The surface this binder covers on D,D-heptose 1,7-bisphosphate phosphatase, from Mycobacterium, is made mostly of loops, along with a small piece of helix. It presents a tyrosine ring, several arginines and a scattering of nonpolar side chains. The binder is a helical miniprotein of 69 residues. All structures and binding effects described here are computed predictions, not laboratory measurements.

Target sequence: MDLRRARPEPPLAVLLDRDDTLIVDRPYLNDPAGVRPTHDAAKALTRLRRRGLLLAVVTNQSGVARGLISAGQLAAVNDRVDEVLGPFDSWQVCVHGASDGCGCRKPRPGLILAAAEALGVPARRCVMIGDTGADVRAALAAGAAAVLVPTDRTLPAEVEHARTHARVAATLNDAVSLVLSECR

Starting binder sequence: MSMTREERKAEARRTLETLVAKYGPDDPQLAAEVVADRLIAEAVQRLPPEQARQFARDYDAVLREMRRE

Predicted starting complex, target first:
């Protein structure tokens, strides 16, 4: 039995929320012309790609269940995100509402498990980056790590939970620095 | 004169609180989200698209405020 100290396994993939992480949140965005990357997004993604990390987008889009966004409009918006910030190695999108009982709508782990499967990596080698407690809780439920990057909409209780069970970074670029420090 | 943003939010808040109270839930915030989903989907069927989107934004703002409480 080797009694060496446990070392964190280096991440293989980063999973990112779309709204308020990669692009400015525009409620029920249905027009690709409205896609606006967040300030840090392009630089953060370049840094991750240069280290060879796999990248996925993991997003809840309940506007579809609510009838506010069509499947075609959602696809066009996500295609534009991929054009300006991609390519991403996987897209995982939940279109369900709160009452649909699906396994994928964050904080349930289904999108993160599906991303890990699509990328061909174990969930424990994934890091979820997002701005809500749902992002953190979905990651933890899947056995992945998380970094919370709070926005004005993030609750103080969500930040406290993330300080205890995950990590908190001030910006997306800072979150990437934390991930990269674990790669070395 | 049309309703102000604050008047619309107050109406949405009252509607959610009334319907959630009738539902009697173990998790009132989740129940409020479920009720809001239903009301928004109904509004989409009955209102012009921009009005339905504003209805949805008003309910989302109220749900967010309720979470902070």
């Amino acid at each position: 039995m080797d009694l060496r100290r446990a070392r964190p396994e280096p991440p293989l993939a980063v999973l990112l929320d779309r709204d308020d992480t990669l692009i400015v949140d525009r409620p029920y965005l249905n027009d690709p012309a409205g896609v606006r990357p967040t300030h840090d997004a392009a630089k953060a993604l370049t840094r991750l790609r240069r280290r060879g990390l796999l990248l996925a987008v993991v997003t809840n889009q309940s506007g579809v269940a609510r009838g506010l966004i069509s499947a075609g409009q959602l696809a066009a918006v996500n295609d534009r995100v991929d054009e300006v910030l991609g390519p991403f190695d996987s897209w995982q999108v939940c279109v369900h509402g709160a009452s649909d009982g699906c396994g994928c709508r964050k904080p349930r782990p289904g999108l993160i498990l599906a991303a890990a499967e699509a990328l061909g990596v174990p969930a424990r080698r994934c890091v979820m980056i997002g701005d809500t407690g749902a992002d953190v809780r979905a990651a933890l439920a899947a056995g992945a790590a998380a970094v919370l990057v709070p926005t004005d909409r993030t609750l103080p209780a969500e930040v406290e939970h993330a300080r205890t069970h995950a990590r908190v970074a001030a910006t997306l670029n800072d979150a990437v620095s934390l991930v990269l420090s674990e790669c070395r | 004169m049309s309703m102000t943003r604050e008047e619309r939010k107050a109406e949405a808040r009252r509607t959610l609180e009334t319907l959630v109270a009738k539902y009697g839930p173990d998790d009132p915030q989740l129940a409020a989200e479920v009720v809001a989903d239903r009301l928004i989907a109904e509004a989409v069927q009955r209102l012009p698209p921009e009005q339905a989107r504003q209805f949805a934004r008003d309910y989302d703002a109220v749900l967010r405020e309720m979470r902070r409480e």

The binder meets the target with its second and third helices. From helix 2, Val34, Asp37, Ile40 and Val44 reach the target's Ala98, Ser99 and the stretch from Arg66 to Leu68. From helix 3, Arg53, Ala56, Arg57 and Asp60 gather around the target's Pro27 and Tyr28, while Arg64, Arg67 and Arg68 lie against its Arg153 and Leu155. Each round makes substitutions in the binder and is judged against the parent sequence, the best design up to that point.

Round 1 tries Arg53Met/Ala56Ile, which is predicted to impair binding severely. In the parent sequence, Arg53 hydrogen bonds to the backbone of the target's Tyr28 and Leu68, and both Arg53 and Ala56 rest against Tyr28. Methionine cannot donate those bonds, and isoleucine may crowd the ring. The variant has no reliable placement on the target, so these explanations are inferences from the old contacts, as they will be whenever that happens.

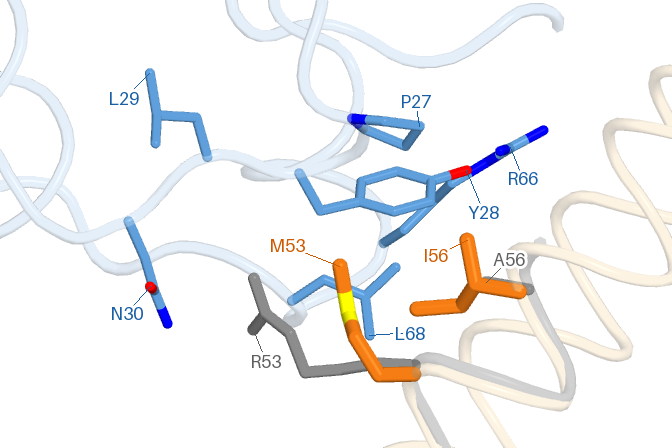
Arg53Met/Ala56Ile near the target's Tyr28 and Leu68, with old side chains in gray, new ones in orange and target residues in blue. Only one of the repeated predictions is pictured each time, with dashes for its possible hydrogen bonds; the description keeps to bonds found in a majority of the models.

Round 2 makes the single substitution Asp60Tyr, predicted to be very harmful. Asp60 ties two target loops and helices' worth of surface together through just two side chains, hydrogen bonding to Tyr28 and forming a salt bridge with Arg66. Tyrosine removes the charge and adds bulk, which probably explains why no dependable complex emerges.

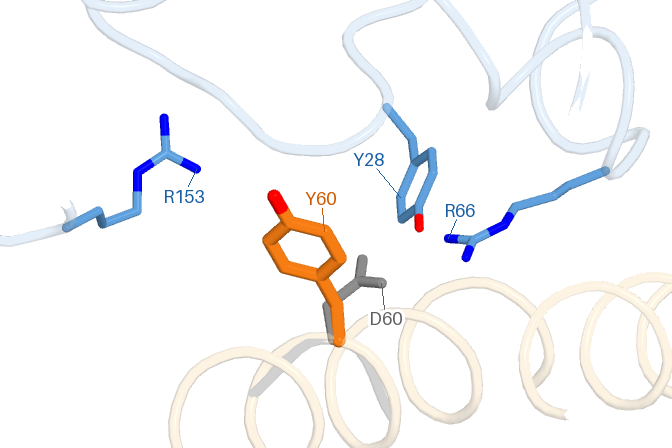
Asp60Tyr with the target's Tyr28, Arg66 and Arg153.

In round 3, Ile40Asp/Arg67Glu is predicted to impair binding greatly. Ile40 packs against the target's Arg66 and Leu68, and the binder's Arg67 against Leu155. Burying a carboxylate beside a leucine is usually costly, but the variant's position is uncertain and either substitution could be responsible.

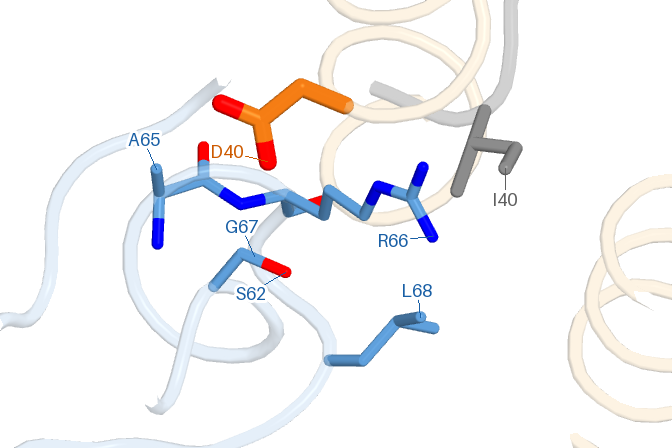
Ile40Asp with the target's Arg66, Gly67 and Leu68.

Round 4 brings Asp37Ile/Ile40Asn, a pair predicted to be highly harmful. Asp37 makes a salt bridge with the target's Arg66 and a hydrogen bond to the backbone of Ala98, neither of which an isoleucine side chain can make. Asparagine, meanwhile, puts a polar group at a packing position. No convincing complex is found.

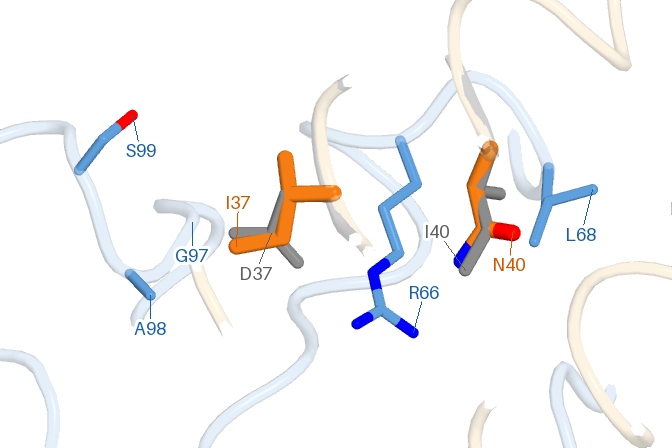
Asp37Ile/Ile40Asn with the target's Arg66, Leu68 and Ala98.

Round 5 tests Ala41Leu, which is predicted to improve binding. On helix 2, the alanine only grazes the target's Arg66, whereas leucine packs against it. An arginine has a hydrocarbon stem beneath its charged tip, and the longer nonpolar side chain plausibly gains by covering more of that residue. This variant becomes the parent sequence.

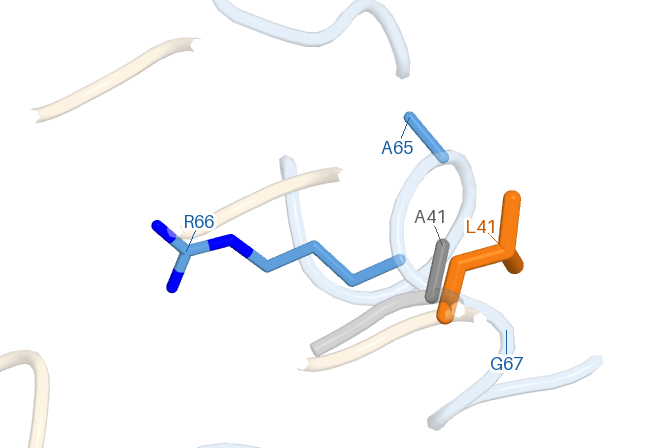
Ala41Leu with the target's Ala65, Arg66 and Gly67.

Next door, round 6 makes Ile40Trp, and this is predicted to impair binding sharply. Isoleucine's fit against the target's Arg66 and Leu68 gives way to an unsettled complex. Tryptophan is hydrophobic too, so size or shape is the likely problem. Together with the aspartate and asparagine variants, this suggests that the site wants a nonpolar side chain of moderate size.

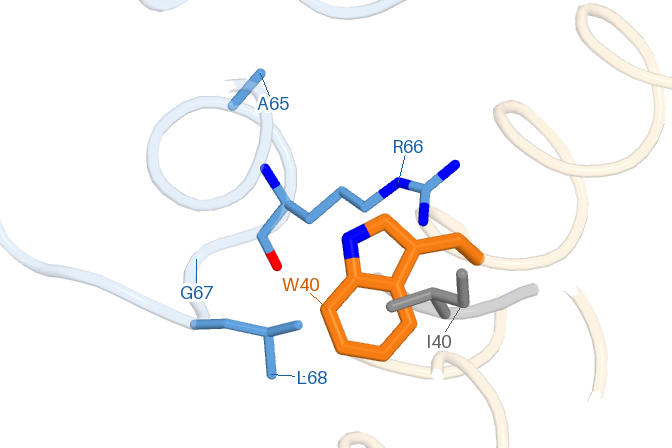
Ile40Trp with the target's Arg66, Gly67 and Leu68.

Asp60His/Arg64Phe, in round 7, is predicted to be very harmful. The binder's Arg64 starts out against the target's Arg153, so phenylalanine would remove a like-charge pairing. However, histidine gives up the carboxylate that engages the target's Tyr28 and Arg66. The variant cannot be placed reliably, echoing round 2, and the effect of Arg64Phe alone stays unknown.

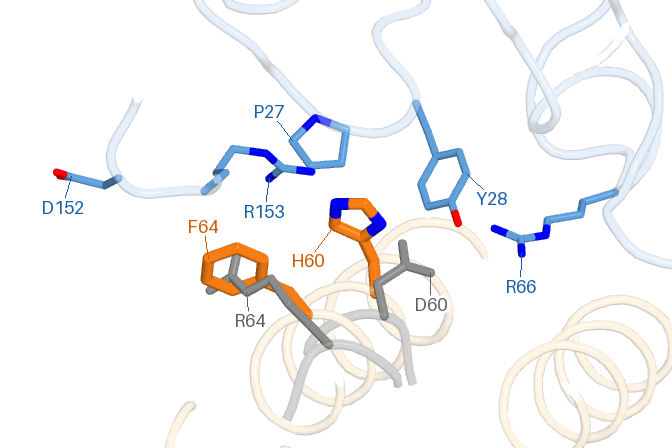
Asp60His/Arg64Phe with the target's Tyr28, Arg66 and Arg153.

Round 8 combines Ala36Gln/Ala56Ile and is predicted to impair binding heavily. Ala36 has only a glancing contact with the target's Arg66, while Ala56 sits against Tyr28. With no trustworthy new contacts to inspect, the recurrence of Ala56Ile from round 1 hints at limited room beside the ring.

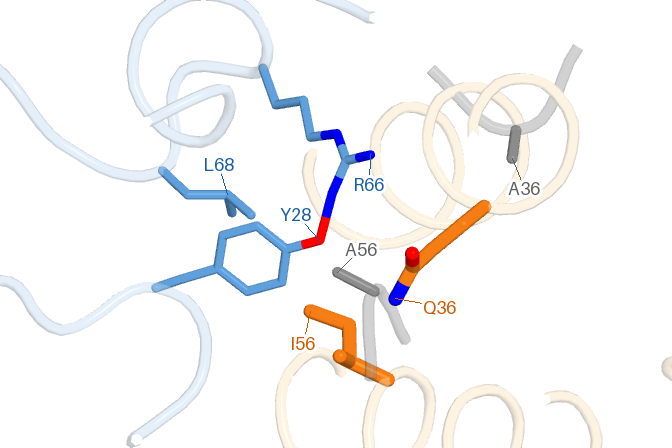
Ala36Gln/Ala56Ile with the target's Tyr28, Arg66 and Leu68.

For round 9, Leu41Met/Ala56Lys is predicted to be strongly harmful. Methionine might preserve some of leucine's packing on the target's Arg66, but lysine brings length and charge to the spot against Tyr28. The lysine is the likelier cause, though the poorly defined complex cannot separate the two.

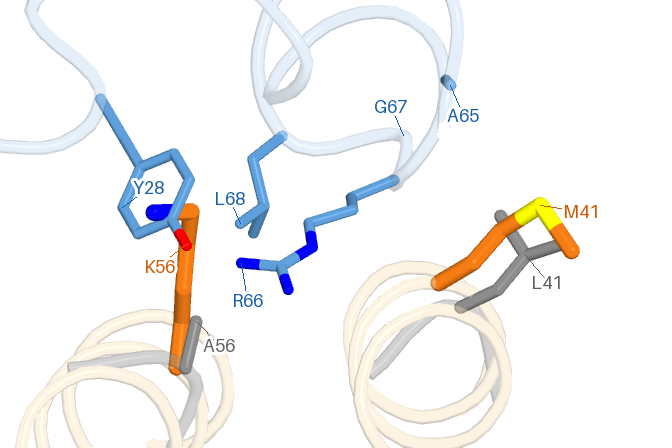
Leu41Met/Ala56Lys with the target's Tyr28 and Arg66.

Round 10 introduces Asp37Leu/Arg57Leu, predicted to impair binding markedly. Leucine could in principle take over Arg57's packing on the target's Pro27. It cannot reproduce Asp37's salt bridge to Arg66 or its hydrogen bond to Ala98, and that loss may be why the binder finds no clear position.

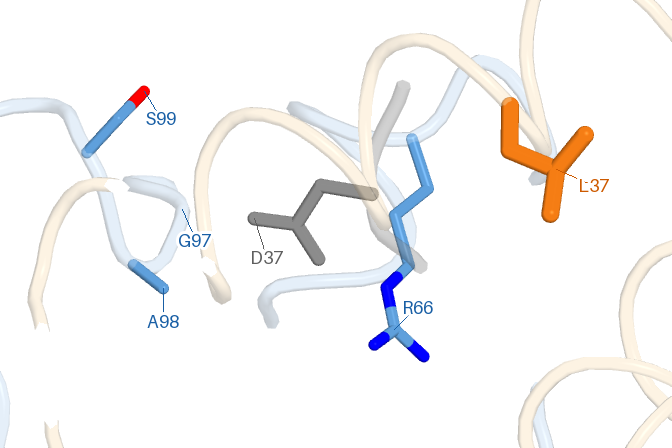
Asp37Leu with the target's Arg66, Ala98 and Ser99.

In round 11, Ala36Glu/Asp37Trp is predicted to be very harmful. An acid appears at a position that scarcely reaches the target's Arg66, while the acid that pairs with it becomes a bulky ring. The complex is again uncertain, suggesting that a nearby negative charge does not make up for replacing Asp37 this way.

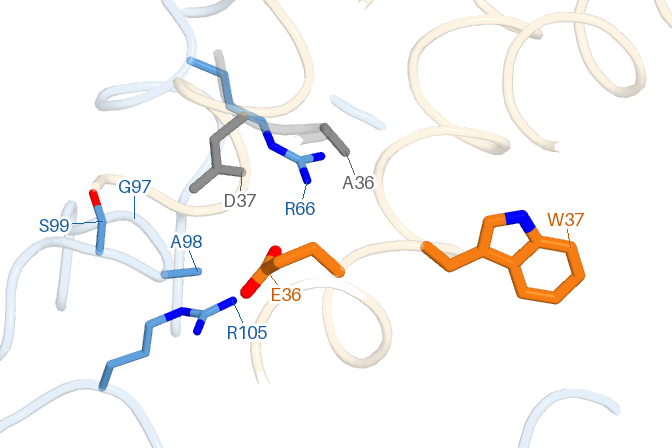
Ala36Glu/Asp37Trp with the target's Arg66, Ala98 and Arg105.

Round 12 pairs Ala52Leu/Arg67Glu, and it is predicted to impair binding severely. In the parent sequence, Ala52 just brushes the target's Leu68, and the binder's Arg67 now hardly reaches Leu155. The variant has no reliable placement, a result these faint contacts do not explain.

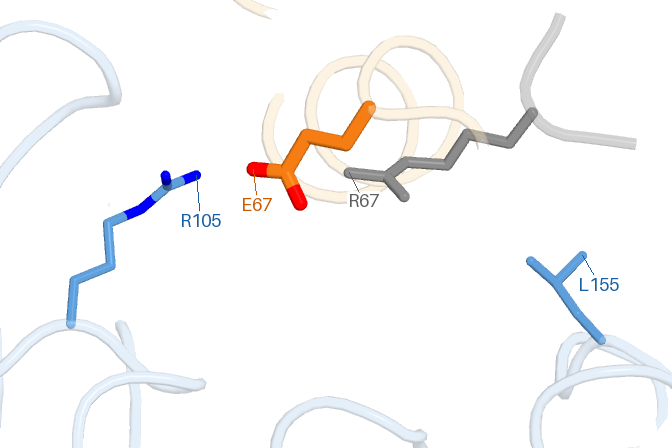
Arg67Glu with the target's Arg105 and Leu155.

Round 13 tries Pro49Arg/Arg57Ile, which is predicted to be helpful. Both lie on helix 3. Pro49 has no consistent target contact, but arginine there hydrogen bonds to the backbone of the target's Tyr28 and Leu68. Ile57 keeps the packing on Pro27 and extends it to Tyr28, a natural match for a nonpolar side chain. Elsewhere, the binder's Leu30 meets Ala98, its Glu33 forms a salt bridge with Arg105, and its Arg53 bonds to the backbone of Pro27. The gain cannot be assigned to either substitution alone, and both enter the parent sequence.

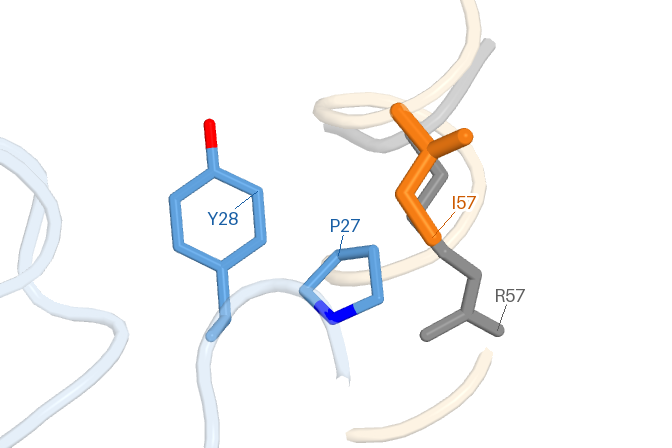
Arg57Ile with the target's Pro27 and Tyr28.

Val34Ile/Ala56Lys, in round 14, is predicted to be highly harmful. Val34 rests on the target's Ala98 and Ser99, and isoleucine adds just one carbon. Lysine beside the target's Tyr28 is the more drastic change and, as in round 9, accompanies an ill-defined complex, so it is the stronger suspect.

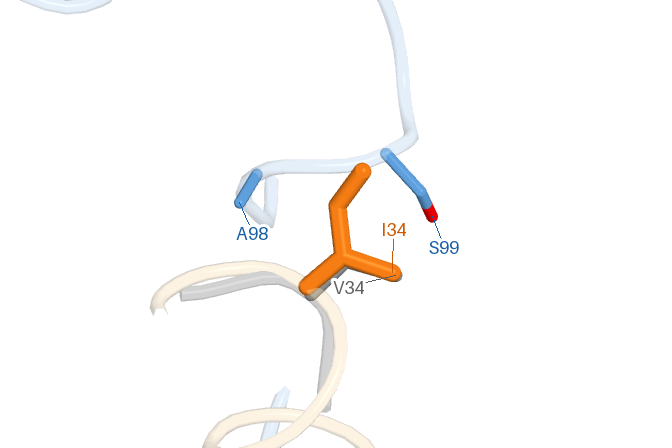
Val34Ile with the target's Ala98 and Ser99.

Round 15 makes Glu33Gln, predicted to impair binding greatly. The salt bridge from this helix 2 position to the target's Arg105 becomes a hydrogen bond. The binder's Leu30 also leaves Ala98, and its Arg67 gains a salt bridge with the target's Glu158. Glutamine is nearly the same shape as glutamate, so the lost charge is the probable cause.

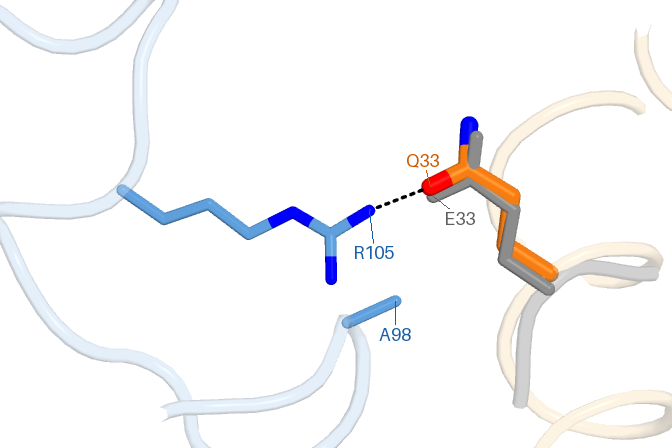
Glu33Gln with the target's Ala98 and Arg105.

In round 16, Tyr23Arg/Val44Ala is predicted to improve binding. Position 23, on helix 1, has no lasting target contact before or after. Ala44 packs on the target's Gly67 and Leu68 just as valine does, and the binder's Leu30 loses its contact with Ala98. The smaller side chain may allow a closer approach, but the contacts do not account for the gain. Both substitutions join the parent sequence.

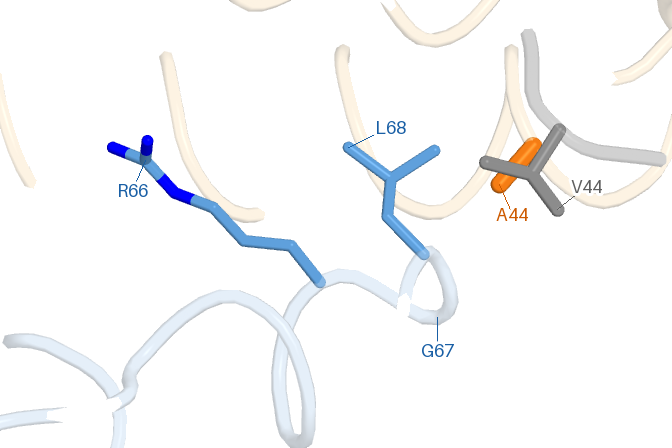
Val44Ala with the target's Arg66, Gly67 and Leu68.

Round 17 tests Ala56Glu/Ile57Asn, which is predicted to be very harmful. Ala56 lies against the target's Tyr28, and Ile57 against both Pro27 and Tyr28. Making the two polar probably spoils this nonpolar patch, and no credible complex results.

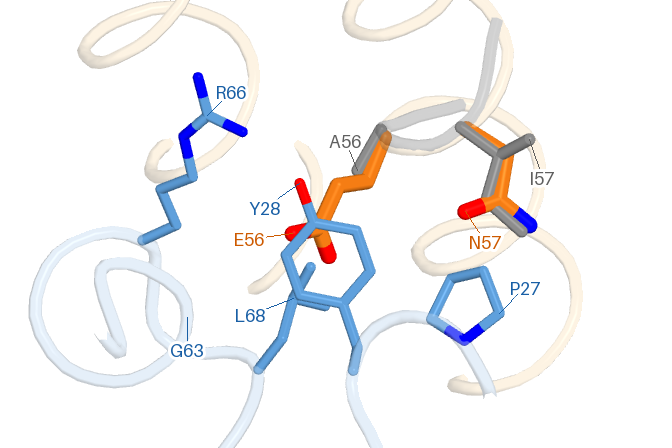
Ala56Glu/Ile57Asn with the target's Pro27 and Tyr28.

The best design is therefore the one from round 16, carrying Tyr23Arg/Ala41Leu/Val44Ala/Pro49Arg/Arg57Ile. It is predicted to bind far better than the starting design, and its interface is modelled with confidence.

Final binder sequence: MSMTREERKAEARRTLETLVAKRGPDDPQLAAEVVADRLILEAAQRLPREQARQFAIDYDAVLREMRRE

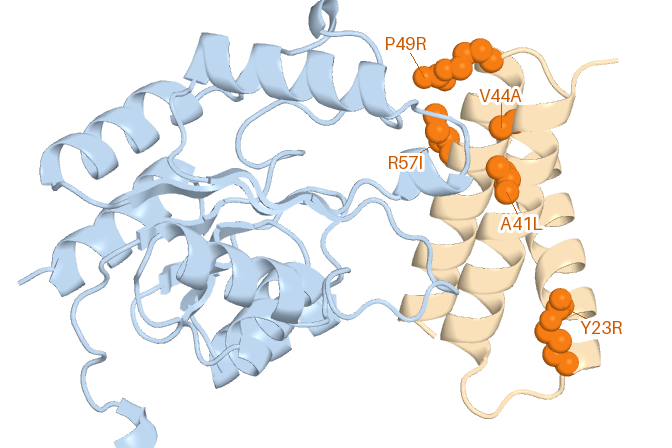
The whole final complex, with the target in pale blue, the binder in pale orange and side chains that differ from the start as orange spheres.

The predictions favor a binder built around the target's Arg66 and Tyr28. At Arg66, they favor aspartates at binder positions 37 and 60 for salt bridges, with Ile40 and Leu41 packing alongside. At Pro27 and Tyr28, they favor a small residue at 56, nonpolar isoleucine at 57, and arginines at 49 and 53 that hydrogen bond to the target's backbone. Alanine suffices at 44, against the target's Gly67 and Leu68, while the binder's Val34, Arg64 and Arg68 cover the edges. Glutamate is preferred to glutamine at 33, although its salt bridge is not among the final design's main contacts.

The changes to avoid, on these predictions, are removing the acids at 33, 37 or 60, putting a polar or very large side chain at 40, and enlarging 56. Only Glu33Gln, Ile40Trp and Asp60Tyr show such losses in isolation, so the other cautions rest on patterns across paired substitutions.